Researcher: The binder covers the end of a helix and the neighbouring strands and loop on the penicillinase repressor from Enterococcus, or possibly one domain of it.

The target sequence is: MKITNKELEILQILWASETALNAKQISEFKEGMIMSTVQTTLRKLLQKELIRVDDIIYSGTVLSRTFAPTLTQEAFIAMQYQNLSIANFVSHLLKNKKSKENDQELKEVYEILKEKTEGK

The starting 64-residue minibinder is: SEREELVEILESILSIVKSIMDAVKEAYKKYGNKYPAFGMILKEMIFKYFEIEDKLLDAIEENQ

Co-folded model of the target and the binder:
Amino acid sequence: MKITNKELEILQILWASETALNAKQISEFKEGMIMSTVQTTLRKLLQKELIRVDDIIYSGTVLSRTFAPTLTQEAFIAMQYQNLSIANFVSHLLKNKKSKENDQELKEVYEILKEKTEGK
Amino acid sequence: SEREELVEILESILSIVKSIMDAVKEAYKKYGNKYPAFGMILKEMIFKYFEIEDKLLDAIEENQ
Repeated sequence: MKITNKELEILQILWASETALNAKQISEFKEGMIMSTVQTTLRKLLQKELIRVDDIIYSGTVLSRTFAPTLTQEAFIAMQYQNLSIANFVSHLLKNKKSKENDQELKEVYEILKEKTEGK
Repeated sequence: SEREELVEILESILSIVKSIMDAVKEAYKKYGNKYPAFGMILKEMIFKYFEIEDKLLDAIEENQ
């Protein structure tokens, strides 16, 4: 599925948020986001079913829709890159990370692989 | 041209839809909590009018 840079930018904001956001909240995430562009981009993402309408909330005195992604970031990546080598991808991710978080993630990945190979 | 006439018609319909949606939003704001069953109907109407608004905007864009 092809998406524009602006569409990806808005998806990244929604994936980083713990709550559904309206267009004003999205436009406030970074300098240079124009409200009309955000609204048009949200309409395109709805058409592509990459986001959904969650609720309505007040933005000041005006009722506005809130939006949430339909896929996790990881699910979207998996859909876009179906031929990706799992081993190579994980290797590159580990090279870019240094922390206790990396060690914990590696342990979690190990347990997933162990379950897949042993637990049928 | 016919395409320009179509866009003008769609824009006129969009203006009417926005007016209806504003009236429904006002009713929801004023009465939605006081009458919860009515509030649910009004909220559903707001969602439906947003969807119609989206379709009209898409159609206008496609004919410009």

How do they meet?

Modeller: Every structure and binding effect here is computed, not measured. The binder's second helix runs from target Arg43 and Lys44 across strand residues Val53, Asp55, Ile56 and Arg65. Its first helix reaches target Tyr58 and Leu63.

Researcher: What does Lys25→Trp/Phe50→Glu do to the binder?

Modeller: Lys25 lies against target Leu63 and hydrogen-bonds to its backbone, while Phe50 rests on target Arg65. The pair is predicted to diminish binding greatly. No reliable pose emerges, though losing both a hydrogen bond and an aromatic face could explain the drop.

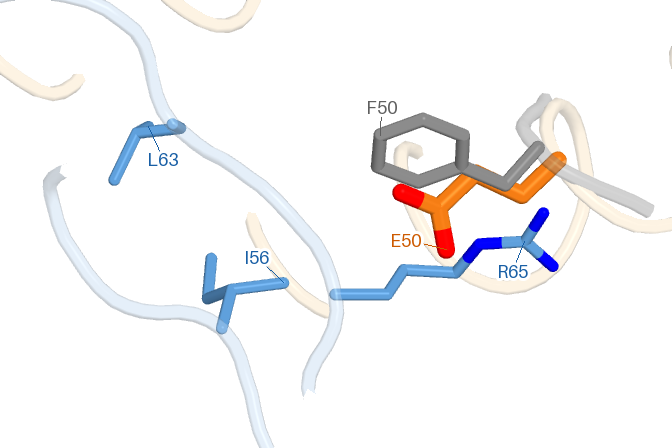
Phe50→Glu overlaid on the parent pose near target Ile56, Leu63 and Arg65, with old side chains gray, new ones orange and target residues blue. These views use one predicted model apiece and draw its polar contacts as dashes; the description keeps to bonds found in a majority of the models.

Researcher: And Ile46→Ser/Phe50→Thr?

Modeller: These second-helix residues cover target Ile56 and Arg65, respectively. Predicted binding diminishes sharply, and the binder's placement becomes uncertain. Small polar side chains probably bury too little of the strands.

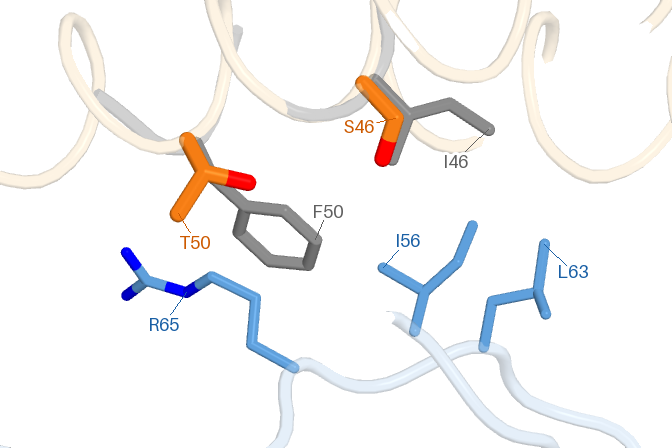
Ile46→Ser/Phe50→Thr overlaid on the parent pose near target Ile56, Leu63 and Arg65.

Researcher: What about Asp58→Asn/Glu61→Asp, farther along that helix?

Modeller: Both original residues form salt bridges with target Arg43 and Lys44. This design is predicted to boost binding and becomes the parent sequence. Asn58 hydrogen-bonds to Arg43, and Asp61 keeps both bridges. One short acid beside a neutral amide may fit better than two crowded acids, but neither mutation can be credited alone.

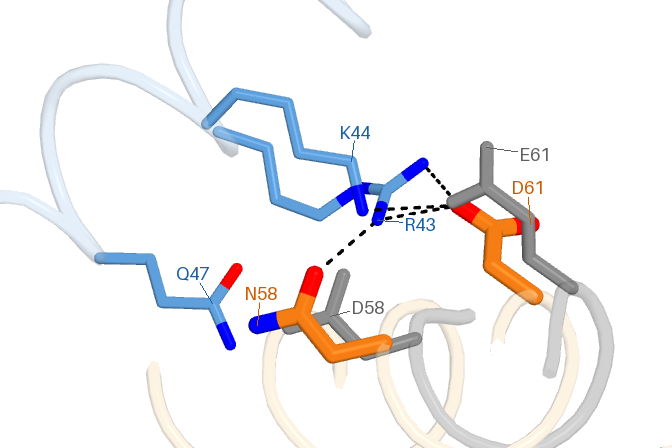
Asp58→Asn/Glu61→Asp beside target Arg43, Lys44 and Gln47.

Researcher: How does Phe47→Leu/Phe50→Trp compare?

Modeller: Phe47 touches target Val53, Asp55 and Ile56, and Phe50 touches Arg65. The prediction is a boost in binding, so the parent sequence now carries all four mutations. Leu47 contacts target Ile56 and Arg65, while Trp50 spans Ser64 and Arg65. Binder Lys29 also gains target Leu63 and a hydrogen bond to the Thr61 backbone. The smaller leucine may make room for tryptophan's broad ring.

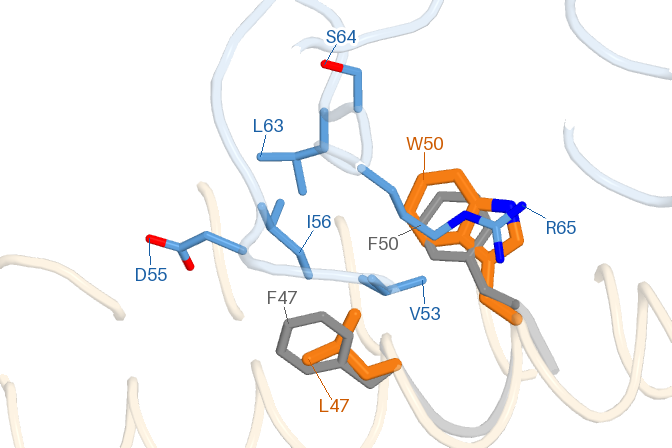
Phe47→Leu/Phe50→Trp with target Val53, Asp55, Ile56, Leu63, Ser64 and Arg65.

Researcher: What happens with Asp54→Lys/Asn58→Gln?

Modeller: Asp54 touches target Arg43 and pairs with Arg65. Asn58 hydrogen-bonds to Arg43 and touches target Gln47. A large predicted loss of binding follows, with no dependable pose. Lysine between two arginines would plausibly be repelled, though glutamine may contribute.

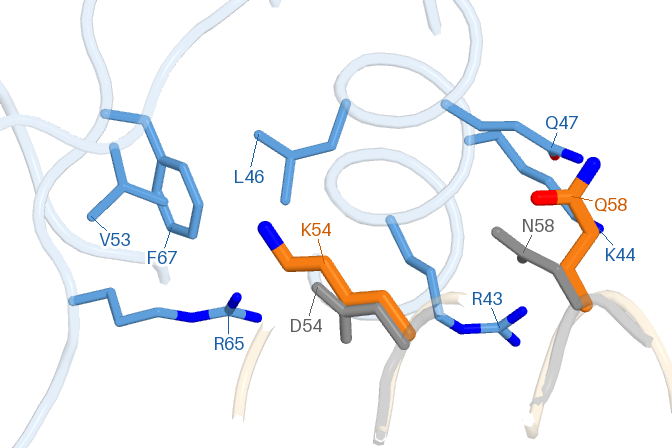
Asp54→Lys/Asn58→Gln overlaid on the parent pose near target Arg43, Gln47 and Arg65.

Researcher: And Lys43→Pro/Leu57→Ile?

Modeller: Binder Lys43 bridges to target Asp55 and touches Ile56, while Leu57 leans on target Arg43. Binding is predicted to diminish steeply, and the complex is left unresolved. Proline removes the charge and probably disrupts the second helix.

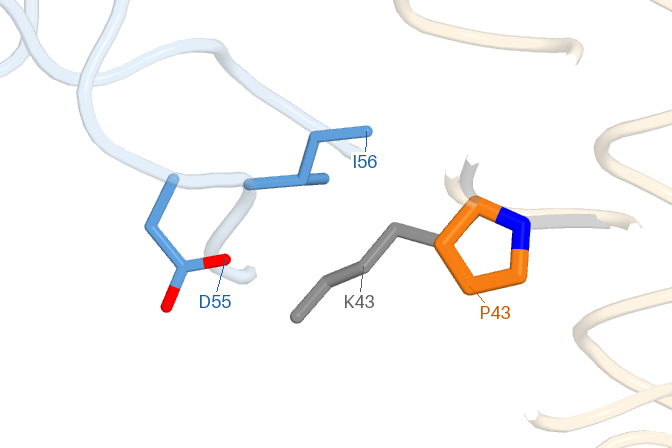
Lys43→Pro overlaid on the parent pose near target Asp55 and Ile56.

Researcher: What comes of Asp61→Arg/Glu62→Tyr?

Modeller: Asp61 pairs with target Arg43 and Lys44, and Glu62 hydrogen-bonds to target Gln47. Together the mutations are predicted to diminish binding markedly. Arg61 sits near the positive Lys44, suggesting repulsion, and Tyr62 finds no lasting partner. The first helix also shifts its contacts, with Lys29 leaving target Tyr58 and Thr61.

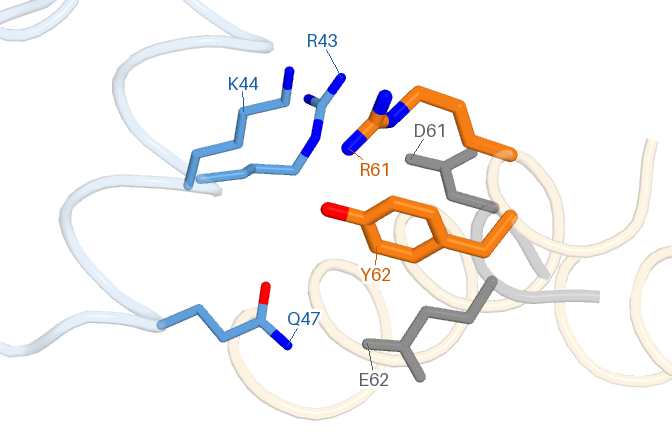
Asp61→Arg/Glu62→Tyr beside target Arg43, Lys44 and Gln47.

Researcher: How about Asp54→Tyr/Leu57→Gln?

Modeller: Both positions touch target Arg43, and Asp54 also bridges to Arg65. Predicted binding is much diminished. There is no trustworthy pose, but tyrosine cannot replace the negative charge, and glutamine offers less nonpolar surface than leucine.

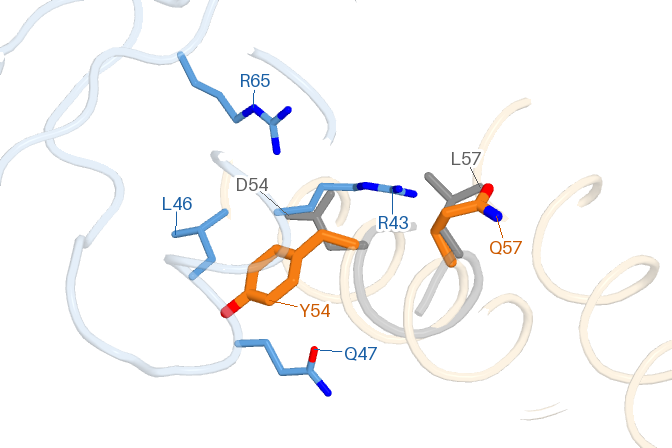
Asp54→Tyr/Leu57→Gln with target Arg43, Leu46, Gln47 and Arg65.

Researcher: And Asn58→Gln/Glu62→Leu?

Modeller: The parent residues hydrogen-bond to target Arg43 and Gln47, respectively. This pair is predicted to diminish binding substantially. Gln58 touches only Gln47, and Leu62 has no stable contact. Both hydrogen bonds disappear, which suggests that length as well as polarity matters here.

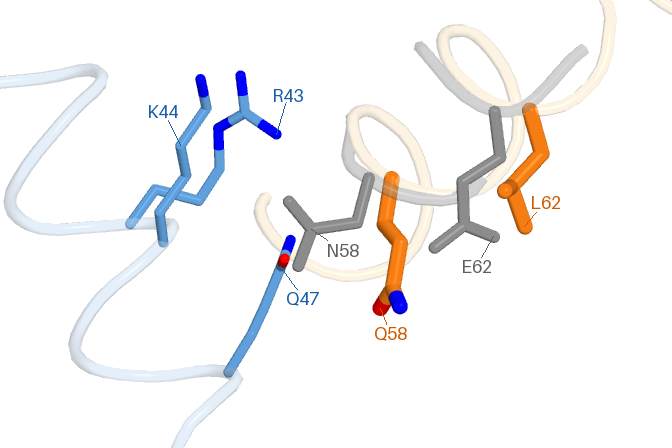
Asn58→Gln/Glu62→Leu beside target Arg43, Lys44 and Gln47.

Researcher: What does Trp50→Phe/Leu57→Ala do?

Modeller: Trp50 covers target Ser64 and Arg65, and Leu57 meets Arg43. The design is predicted to diminish binding. Phe50 keeps only Arg65, though Ala57 still reaches Arg43. Binder Leu47 loses Arg65 and Lys29 loses target Leu63, so the smaller side chains may loosen the surrounding fit.

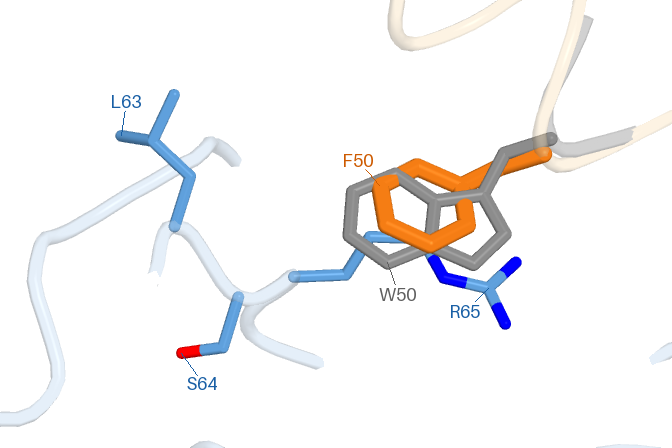
Trp50→Phe beside target Leu63, Ser64 and Arg65.

Researcher: And Leu47→Trp/Trp50→Glu?

Modeller: Leu47 sits on target Ile56 and Arg65, next to Trp50 on Ser64 and Arg65. Predicted binding diminishes severely, without a credible pose. Tryptophan may crowd position 47, and glutamate, despite complementing arginine's charge, supplies no flat ring at 50.

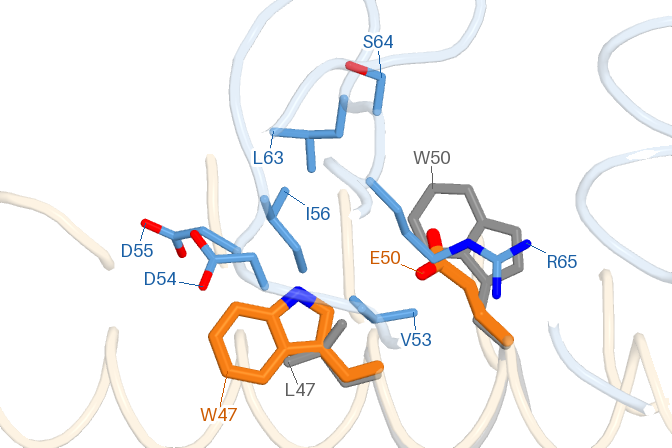
Leu47→Trp/Trp50→Glu overlaid on the parent pose near target Ile56, Ser64 and Arg65.

Researcher: What about Trp50→Tyr/Asp54→Tyr?

Modeller: Both parent residues engage target Arg65, one by packing and one by charge. The two tyrosines are predicted to diminish binding greatly, and no convincing arrangement appears. Every design replacing Asp54 behaves this way, which points to its salt bridge, although each carries a second mutation.

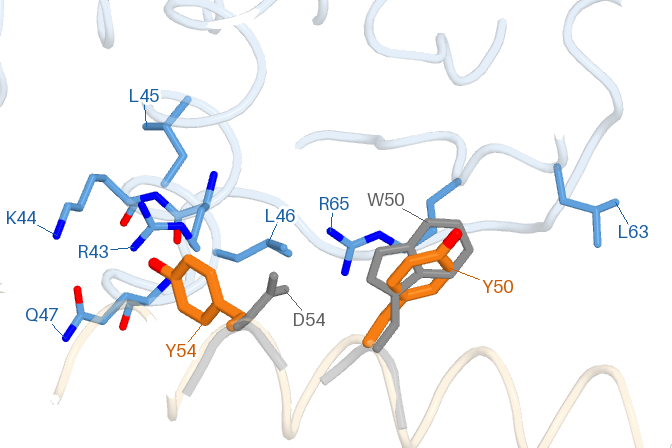
Trp50→Tyr/Asp54→Tyr overlaid on the parent pose near target Arg43, Leu63 and Arg65.

Researcher: How does Leu47→Val/Asp61→Phe fare?

Modeller: Leu47 contacts target Ile56 and Arg65, while Asp61 bridges to Arg43 and Lys44. Binding is expected to diminish heavily. Val47 reaches only Ile56, and Phe61 merely rests on Lys44. Binder Glu62 picks up a bridge to Lys44, apparently too little to offset these losses and those of Lys29 with target Tyr58, Thr61 and Leu63.

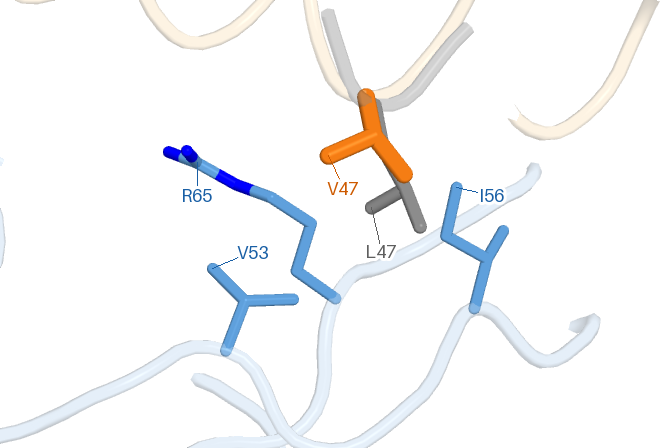
Leu47→Val beside target Val53, Ile56 and Arg65.

Researcher: And Leu57→Glu/Asn58→Glu?

Modeller: Both parent residues touch target Arg43, Asn58 with a hydrogen bond. The prediction is strongly diminished binding. Yet both glutamates bridge to Arg43, and Glu58 also to Lys44, so the local contacts do not explain it. The cost may lie in the first helix, where Lys25 loses target Leu63 and Lys29 loses Tyr58 and Thr61.

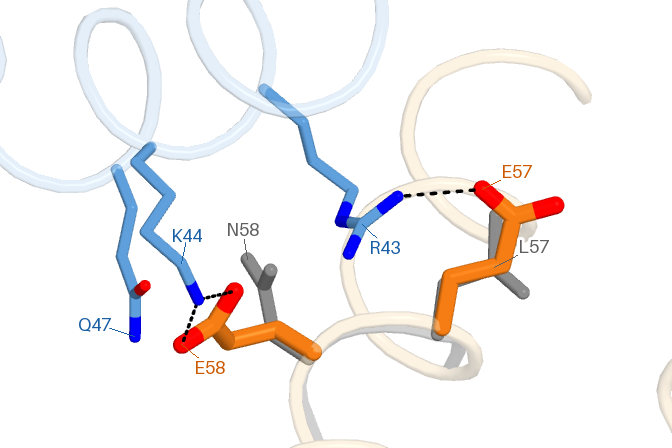
Leu57→Glu/Asn58→Glu beside target Arg43, Lys44 and Gln47.

Researcher: What happens with Leu57→Ile/Glu62→Ile?

Modeller: Leu57 lies against target Arg43, and Glu62 hydrogen-bonds to Gln47. These mutations are predicted to diminish binding. Ile57 retains its contact, but Ile62 makes no consistent one, and binder Asn58 and Asp61 both lose their bonds to Arg43. Side chains that branch near the backbone may unsettle this end of the helix.

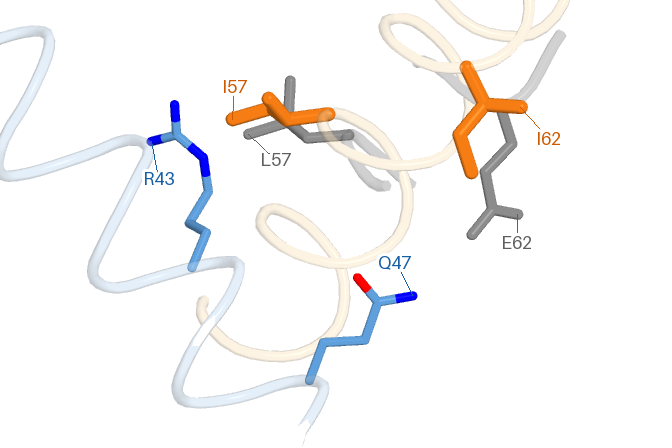
Leu57→Ile/Glu62→Ile beside target Arg43 and Gln47.

Researcher: And Tyr28→Trp/Trp50→Tyr?

Modeller: Tyr28, in the first helix, touches target Leu63, and Trp50 covers Ser64 and Arg65. Predicted binding diminishes. Trp28 adds target Ile56, but Tyr50 misses Ser64, binder Lys43 loses Ile56, and Leu47 loses Arg65. As with phenylalanine, a smaller ring at 50 seems to support its neighbours less well.

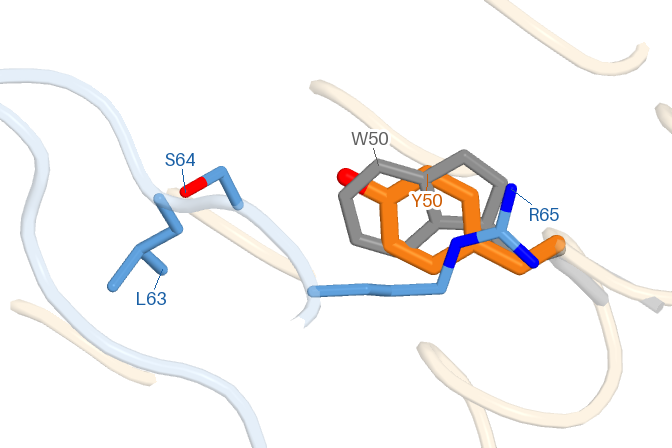
Trp50→Tyr beside target Leu63, Ser64 and Arg65.

Researcher: Which design is best overall?

Modeller: It is the one carrying Phe47→Leu/Phe50→Trp/Asp58→Asn/Glu61→Asp, which is predicted to boost binding greatly over the start and has a confidently modelled interface.

Its sequence is: SEREELVEILESILSIVKSIMDAVKEAYKKYGNKYPAFGMILKEMILKYWEIEDKLLNAIDENQ

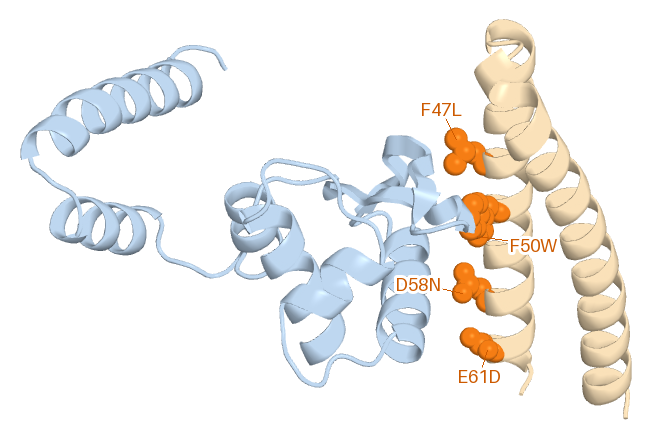
The final complex, with the target pale blue, the binder pale orange and side chains that differ from the start as orange spheres.

Researcher: So what does this target want from a binder?

Modeller: Paired mutations leave individual roles uncertain, but the predictions favor nonpolar cover over the strands: binder Ile46 and Leu47 on target Ile56, and Trp50 across Ser64 and Arg65. Around that, they favor binder Asp54 for target Arg65, Lys43 for Asp55, and Asp61 for Arg43 and Lys44. Binder Leu57 and Asn58 suit target Arg43, and Glu62 suits Gln47. The first helix's Lys25, Tyr28 and Lys29 cover target Leu63, with Lys29 also holding Tyr58 and Thr61.

The predictions disfavor positive charge at binder 54 or 61, smaller residues at 50, longer ones at 58, hydrophobic ones at 62 and proline in the second helix. Extra salt bridges are not enough when packing elsewhere gives way.